# Reading a nanobody's interface with a DUF1493 protein

The starting design is a 125-residue nanobody modelled against a largely helical site on a DUF1493 domain-containing protein from Gammaproteobacteria. All structures and outcomes described here are computed predictions, unverified by measurement.

Target sequence: MNPVTKQEVEAIFLKQTGLRPEELFPSSRLEQDCGITGDDAWELLEAIQEKFGTDLSDLDFELYFHGEAEGLLSRLLNRSREKHRLAFPVTVNHLFQVVEKGKWFAPPKVRKI

Starting nanobody: QVQLVESGGGVVQTGDSLMLSCTVSGHTSDIFAYGWFRQTPRKQREFVAAIRRSSGRTIYGNSVKGRFTVSRDNAKNMVYLRMNSLKPEDTAVYFCAVATPYTFSFSRAESMNYWGQGTQVTVSS

The two are predicted to dock like this:
Amino acid sequence: MNPVTKQEVEAIFLKQTGLRPEELFPSSRLEQDCGITGDDAWELLEAIQEKFGTDLSDLDFELYFHGEAEGLLSRLLNRSREKHRLAFPVTVNHLFQVVEKGKWFAPPKVRKI
Amino acid sequence: QVQLVESGGGVVQTGDSLMLSCTVSGHTSDIFAYGWFRQTPRKQREFVAAIRRSSGRTIYGNSVKGRFTVSRDNAKNMVYLRMNSLKPEDTAVYFCAVATPYTFSFSRAESMNYWGQGTQVTVSS
């Protein structure tokens, strides 16, 4: 990845999340470790799409993040999505790769957590 | 399921203003965004404006930016399109639409899950 582009992605991430630079690890999972979910996760991703022109049209958001209105009933009906979110976490490093590729692709499955 | 009913269309003169309304009913808790699109006989459906239900963030098509304003009233489940400085080129059937899942493409017609029947706007020279 171009070093300038990497810095620009990091700047968006820090601005949108309020995390300090020393808290931003490549392996950090956006929802599970950083608590970035719902509208906050969507706004982070939209900012990335807007800045870099990254094609996120294939991103099925609720497979990777809880929706803002997702309640107890939704979770009971969508247990496979809950399992998917844990098995396929979106990390900081995965976002760098998506920006570099210019389009969304699924993160790798986590074998052991 | 979501139902949408547009109103407020009509015949106006070049330079006039007009406000369209869309009444949204049914299962509204899952709505992510509202959109306005328009259709003329010779063209594919054109994006006009969209607004996020939760945040109120807006996006406009290039041909209407600066002239049209989209807004919503979540308490009334209403979405509005205020059209100023109307031109003959704005003549079209205007459709209200709803996207229910999160999407990064809500300015595209293909991302909309429910559509109204449309209301005609005709702008005379």

Numbering runs sequentially along each chain, without an antibody numbering scheme.

All three binding loops meet the target's Trp42. Phe32 in CDR1 rests against it, as does Arg52 in CDR2. CDR2 also faces acidic target residues: Arg52 forms a salt bridge and Ser54 a hydrogen bond with Asp39, while Arg57 pairs with Glu46 and Glu50. In CDR3, Tyr102, Phe104 and Phe106 lie against the target, and Thr103 hydrogen-bonds to Trp42 through its backbone.

Each variant is built on and compared with the current lead, initially this design. Substitutions always refer to the binder.

## Variant 1

Q: Ala33 has no steady target contact, and Phe106 rests on the target's Trp42. What does Ala33Leu + Phe106Tyr do?

A: It scores above the starting design and becomes the current lead. Tyr106 keeps Trp42 and adds packing and a hydrogen bond with target Glu46, while Arg57 gains a salt bridge to Glu43. The new hydroxyl plausibly suits this acidic surface, though Leu33 could contribute without touching the target.

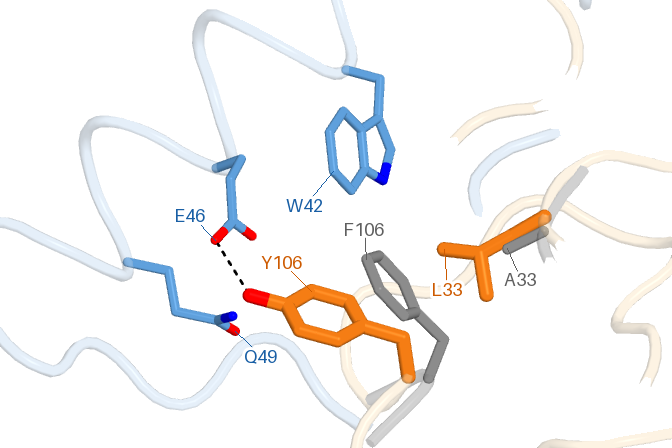
Phe106Tyr and Ala33Leu near target Trp42, Glu46 and Gln49, with old side chains gray, new ones orange and target residues blue. These views use one predicted model apiece and draw its polar contacts as dashes; the discussion ignores those that don't recur across predictions.

## Variant 2

Q: Asp30 makes no lasting contact. Tyr102 lies against target Trp42, Phe61, Glu62 and Gly67, and hydrogen-bonds to Asp39 and the Glu68 backbone. How does Asp30Ser + Tyr102Pro fare?

A: Predicted binding is far weaker, and the model finds no reliable pose. Proline lacks tyrosine's reach and hydroxyl, making it the likelier cause.

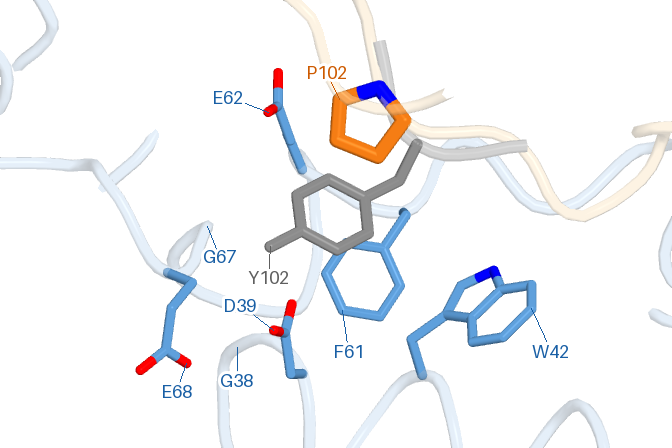
Tyr102Pro with target Asp39, Trp42, Phe61 and Glu68.

## Variant 3

Q: Phe32 touches target Trp42, and Tyr102 both packs and hydrogen-bonds nearby. What follows from Phe32Leu + Tyr102Phe?

A: The variant scores far below the lead, with its placement uncertain. Phenylalanine keeps the ring at 102 but drops the hydroxyl. That loss may matter, but its effect cannot be separated from the change at 32.

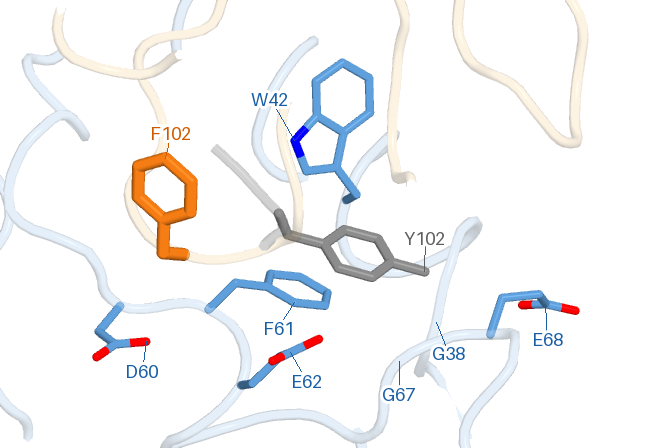
Tyr102Phe with target Trp42, Phe61, Glu62 and Glu68.

## Variant 4

Q: Tyr102 spans target Trp42, Phe61 and their neighbors, while Glu110 has no steady partner. What is predicted for Tyr102Pro + Glu110Ser?

A: It is expected to be a much weaker binder, and no dependable pose emerges. A similar result with a different companion substitution points toward the loss of Tyr102.

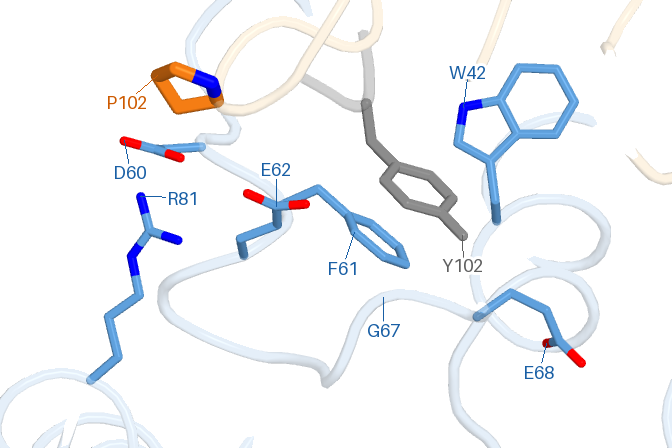
Tyr102Pro with target Trp42, Phe61, Glu62 and Gly67.

## Variant 5

Q: Arg57 pairs with target Glu43 and Glu50. Phe104 sits among target Trp42, Leu45, Glu46, Leu56, Leu59 and Phe61, its backbone hydrogen-bonded to Gln49. What does Arg57Asn + Phe104Trp do?

A: It is predicted to be strongly deleterious, leaving the docking unresolved. Asparagine cannot form salt bridges, and tryptophan may be too bulky for this mostly hydrophobic pocket. Either could be responsible.

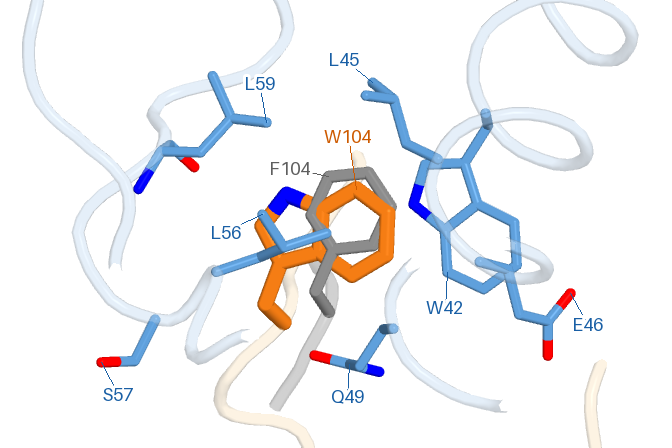
Phe104Trp with target Trp42, Leu45, Leu56 and Leu59.

## Variant 6

Q: Neither Asp30 nor Ser107 contacts the target steadily. How does Asp30Ser + Ser107Arg compare?

A: It is expected to enhance affinity and becomes the current lead. Ser30 stays out of contact, and Arg107 only grazes target Glu50. So light a touch explains little, but both substitutions make the binder more positive, which may suit an acidic site.

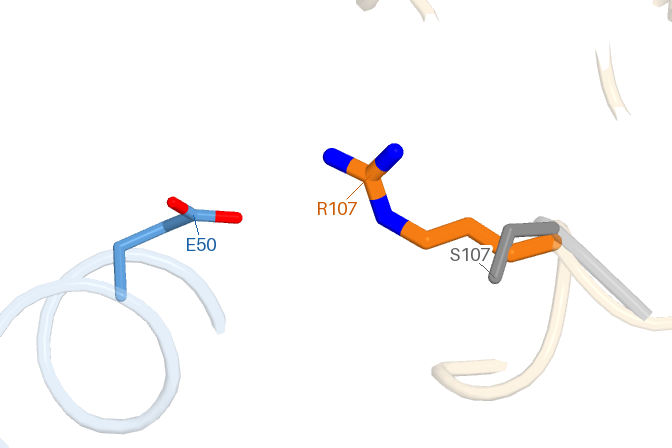
Ser107Arg with target Glu50.

## Variant 7

Q: Ser105 brushes the target's Ser57, and Asn113 has no regular contact. What comes of Ser105Arg + Asn113Asp?

A: Predicted binding is weaker. Arg105 settles against target Ser57, and Asp113 remains unengaged. Ser55 gains a hydrogen bond to target Glu43 and Tyr102 one to the Asp39 backbone, but Phe104 loses its backbone bond to Gln49. The loop may be disturbed, though these mixed changes give no clear explanation.

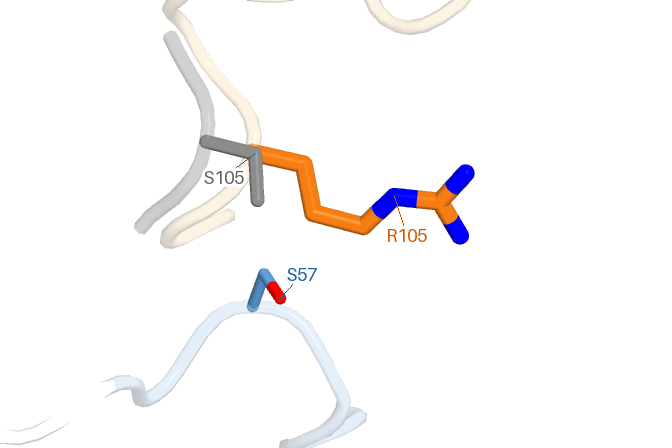
Ser105Arg with target Ser57.

## Variant 8

Q: Pro101 has no steady contact. Tyr102 now covers target Gly38, Trp42, Phe61 and Gly67, and still bonds to Asp39 and Glu68. What does Pro101Lys + Tyr102Pro do?

A: It scores below the lead, though a pose survives. Lys101 finds no partner, and Pro102 reaches only target Phe61 and Glu62. Arg57 gains a salt bridge to Glu46, while Arg52 loses one to Glu43. The reduced coverage at 102, including the loss of Trp42, probably hurts.

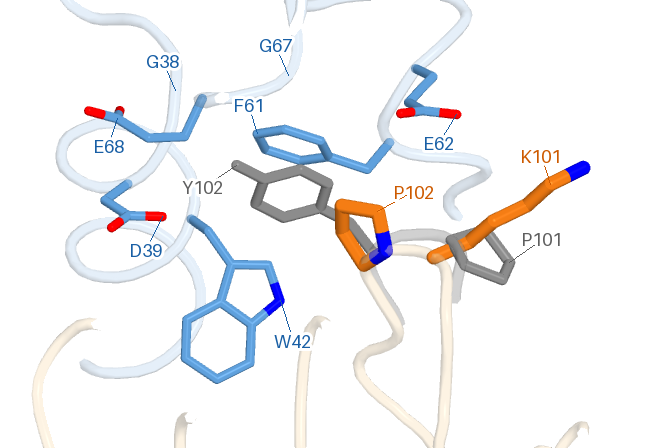
Tyr102Pro and Pro101Lys with target Asp39, Trp42, Phe61 and Glu62.

## Variant 9

Q: Phe32 leans on target Trp42, and Arg57 pairs with target Glu43. What is the effect of Phe32Val + Arg57His?

A: The pair is expected to reduce affinity sharply, and the binder cannot be placed with confidence. Histidine is shorter than arginine and mostly uncharged, so it probably gives up the salt bridge. Valine may also fall short of Trp42.

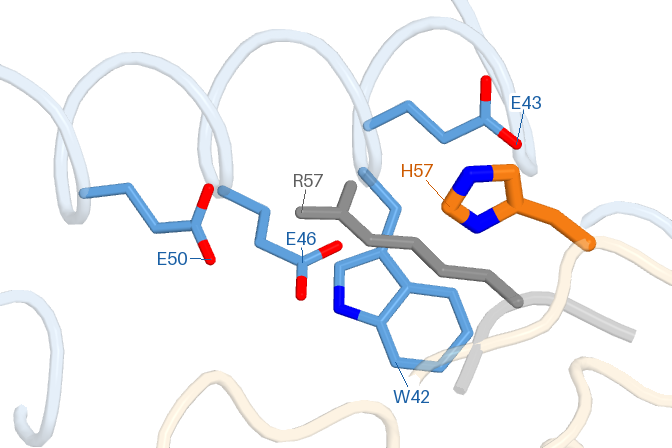
Arg57His with target Trp42, Glu43, Glu46 and Glu50.

## Variant 10

Q: Arg52 rests on target Trp42 and forms salt bridges with Asp39 and Glu43. Ser55 just reaches Glu43. How does Arg52Tyr + Ser55Asn fare?

A: Predicted binding is much weaker. Tyr52 keeps Trp42 and hydrogen-bonds to target Glu46, and Asn55 bonds to Glu43. Arg57 switches from Glu43 to Glu46, against which Tyr106 no longer packs. Neutral hydrogen bonds appear to be a poor exchange for Arg52's charge pairs.

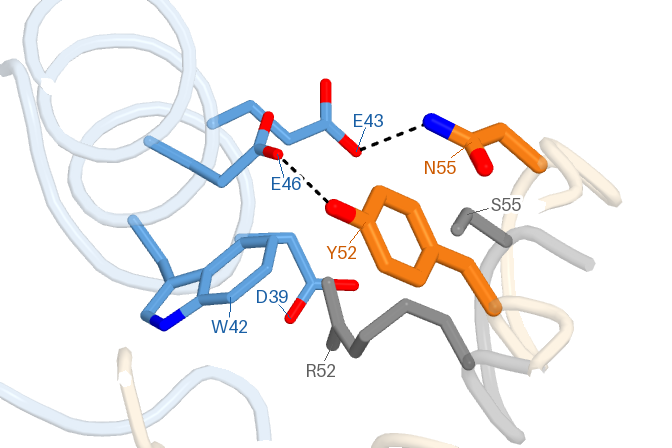
Arg52Tyr and Ser55Asn with target Asp39, Trp42, Glu43 and Glu46.

## Variant 11

Q: Tyr106 contacts target Trp42 and hydrogen-bonds to Glu46, while Arg107 skims Glu50. What does Tyr106Glu + Arg107Tyr do?

A: It scores far below the lead and yields no trustworthy pose. The pair adds a negative charge and removes a positive one beside two target glutamates, so repulsion is a likely cause.

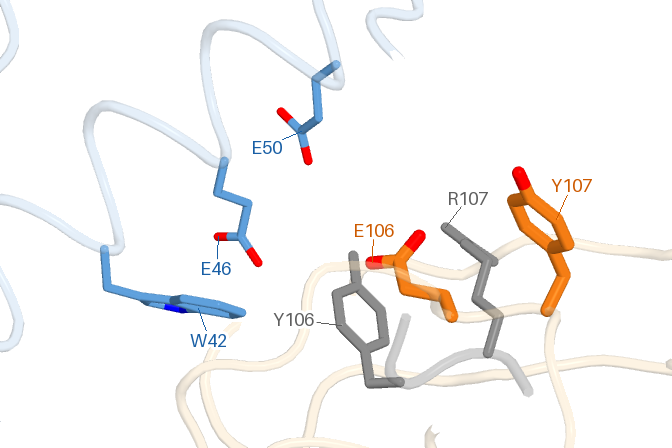
Tyr106Glu and Arg107Tyr with target Trp42, Glu46 and Glu50.

## Variant 12

Q: Tyr102 packs around target Trp42 and Phe61 and makes two hydrogen bonds. Arg108 lightly touches the target's Ser57. What is predicted for Tyr102Met + Arg108Asn?

A: It is expected to be a weaker binder. Met102 keeps target Trp42, Phe61 and Gly67 but loses Gly38 and both hydrogen bonds, and Asn108 has no steady contact. Methionine seems only a partial stand-in for tyrosine, although the lost charge at 108 may also count.

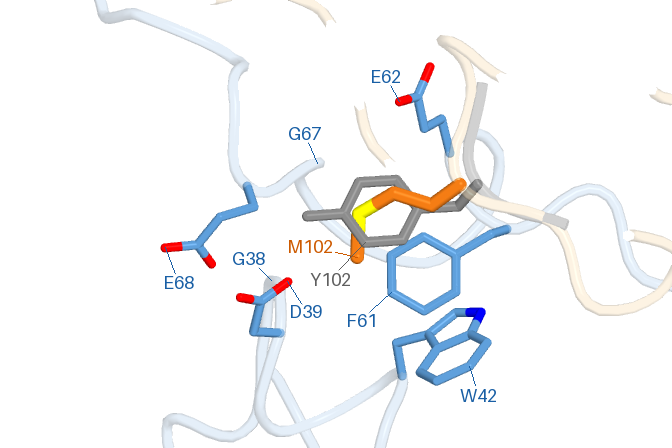
Tyr102Met with target Asp39, Trp42, Phe61 and Gly67.

## Variant 13

Q: Phe32 and Tyr106 both lie against target Trp42, and Tyr106 also packs and bonds with Glu46. What follows from Phe32Lys + Tyr106Ile?

A: Predicted binding is stronger, and this becomes the current lead. The pose shifts: Lys32 retains target Trp42, Leu33 now joins it there, and Ile106 touches only Glu46. Arg52 packs against Asp39 and Glu43 but loses its Asp39 salt bridge. Ser54's bond to Asp39 and Tyr102's contact with Gly38 also go.

Lysine's long chain can cover a ring while bringing positive charge to an acidic surface. That may help, as may the new seating, but neither substitution can be credited alone.

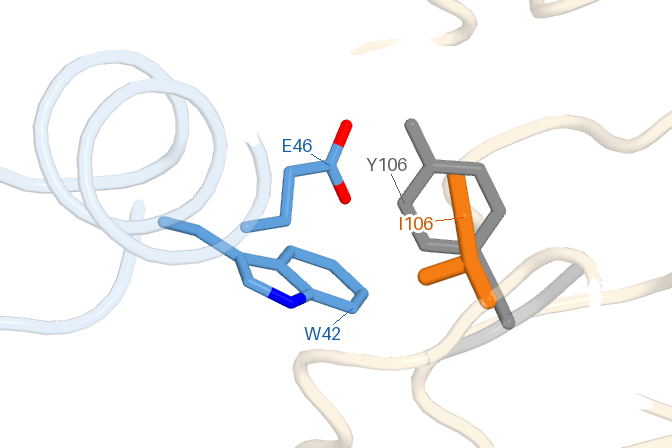
Tyr106Ile with target Trp42 and Glu46.

## Variant 14

Q: Lys32 touches target Trp42, and Tyr102 now rests on Trp42, Phe61 and Glu62. How does Lys32Tyr + Tyr102Pro compare?

A: It is predicted to be highly deleterious, with no settled pose. Proline again seems a poor replacement for the ring at 102, and removing Lys32's charge may add to the cost.

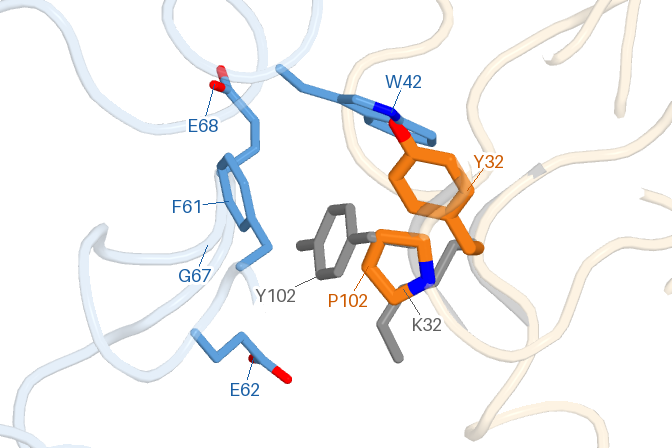
Tyr102Pro and Lys32Tyr with target Trp42, Phe61 and Glu62.

## Variant 15

Q: Arg57 pairs with target Asp40 and Glu43. Phe104 contacts target Trp42, Leu45, Glu46, Gln49, Leu56, Leu59 and Phe61. What does Arg57Lys + Phe104Leu do?

A: It is expected to reduce affinity greatly. Lys57 holds only Glu43, and Leu104 packs against just Leu45 and Leu56, with a backbone bond to Gln49. Tyr102 regains target Gly67 and Glu68, but Arg52's packing on Asp39, Ser55's on Glu68 and Ser105's bond to Gln49 disappear. Although charge and hydrophobicity are conserved, leucine probably underfills the pocket and lysine bridges fewer acids.

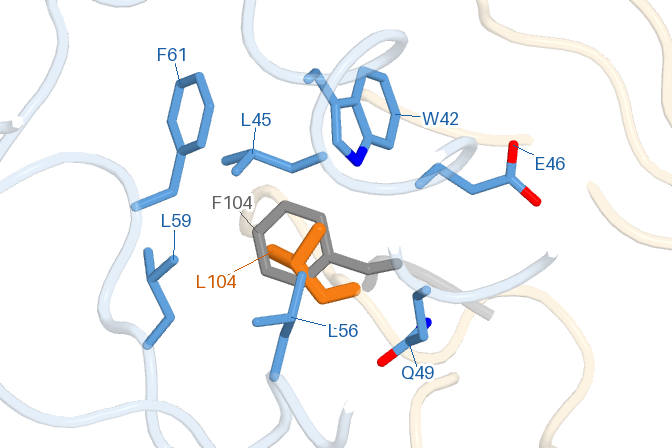
Phe104Leu with target Trp42, Leu45, Leu56, Leu59 and Phe61.

## Variant 16

Q: Arg57 bridges target Asp40 and Glu43, while Tyr102 covers Trp42, Phe61 and Glu62. What comes of Arg57Asn + Tyr102Ala?

A: The variant scores far below the lead, and its position on the target is uncertain. Losing a charged anchor and an aromatic one together probably leaves too little to hold it.

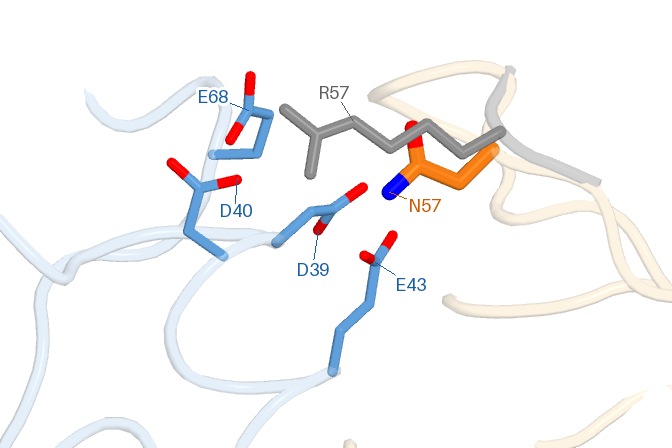
Arg57Asn with target Asp39, Asp40, Glu43 and Glu68.

## Variant 17

Q: Tyr102 rests on target Trp42, Phe61 and Glu62, and Ser105 hydrogen-bonds to target Gln49. How does Tyr102Asn + Ser105Asp fare?

A: It is expected to be a far weaker binder, without a credible pose. Asparagine offers little hydrophobic surface, and aspartate brings negative charge toward an acidic site. Both may contribute.

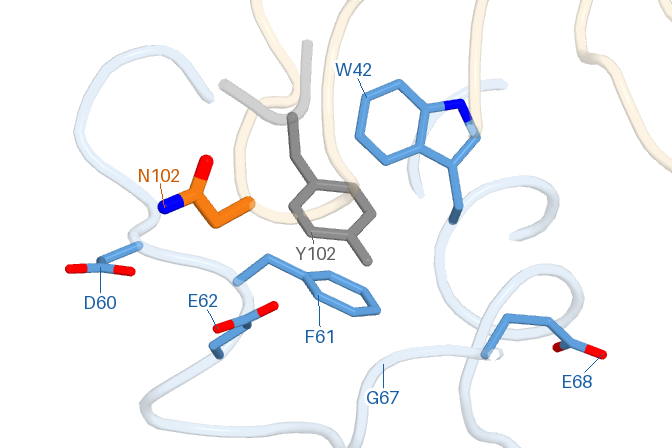
Tyr102Asn with target Trp42, Phe61, Glu62 and Glu68.

## The final design and what the target wants

Variant 13 is the best overall, scoring far above the start with a confidently modelled interface. It carries Asp30Ser + Phe32Lys + Ala33Leu + Phe106Ile + Ser107Arg.

Final nanobody: QVQLVESGGGVVQTGDSLMLSCTVSGHTSSIKLYGWFRQTPRKQREFVAAIRRSSGRTIYGNSVKGRFTVSRDNAKNMVYLRMNSLKPEDTAVYFCAVATPYTFSIRRAESMNYWGQGTQVTVSS

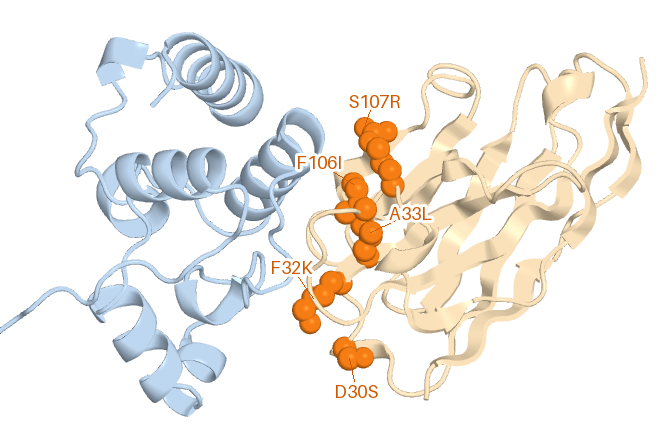
The final complex, with the target pale blue, the binder pale orange and side chains that differ from the start as orange spheres.

Because substitutions come in pairs, individual preferences remain inferences. The predictions favor an aromatic core, with binder Tyr102 across target Trp42 and Phe61, and Phe104 in the pocket lined by Leu45, Leu56 and Leu59. Between them, Thr103's backbone bonds to Trp42. Every variant replacing Tyr102 or Phe104 scores below its lead, even with a similar side chain.

Around that core, they favor positive charge facing the target's acids. In the final design, Arg52 pairs with Glu43 and Glu46, Arg57 with Asp40 and Glu43, and Arg107 with Glu50. Small polar side chains fit alongside, with Ser55 bonding to target Asp39 and Ser105 to Gln49.

Binder positions 32 and 106 need not be aromatic: Lys32 and Leu33 against Trp42, together with Ile106 against Glu46, give the best predicted result. The predictions argue against acidic side chains at 105 and 106, replacing Arg52 or Arg57, resizing Phe104, or giving up the tyrosine at 102.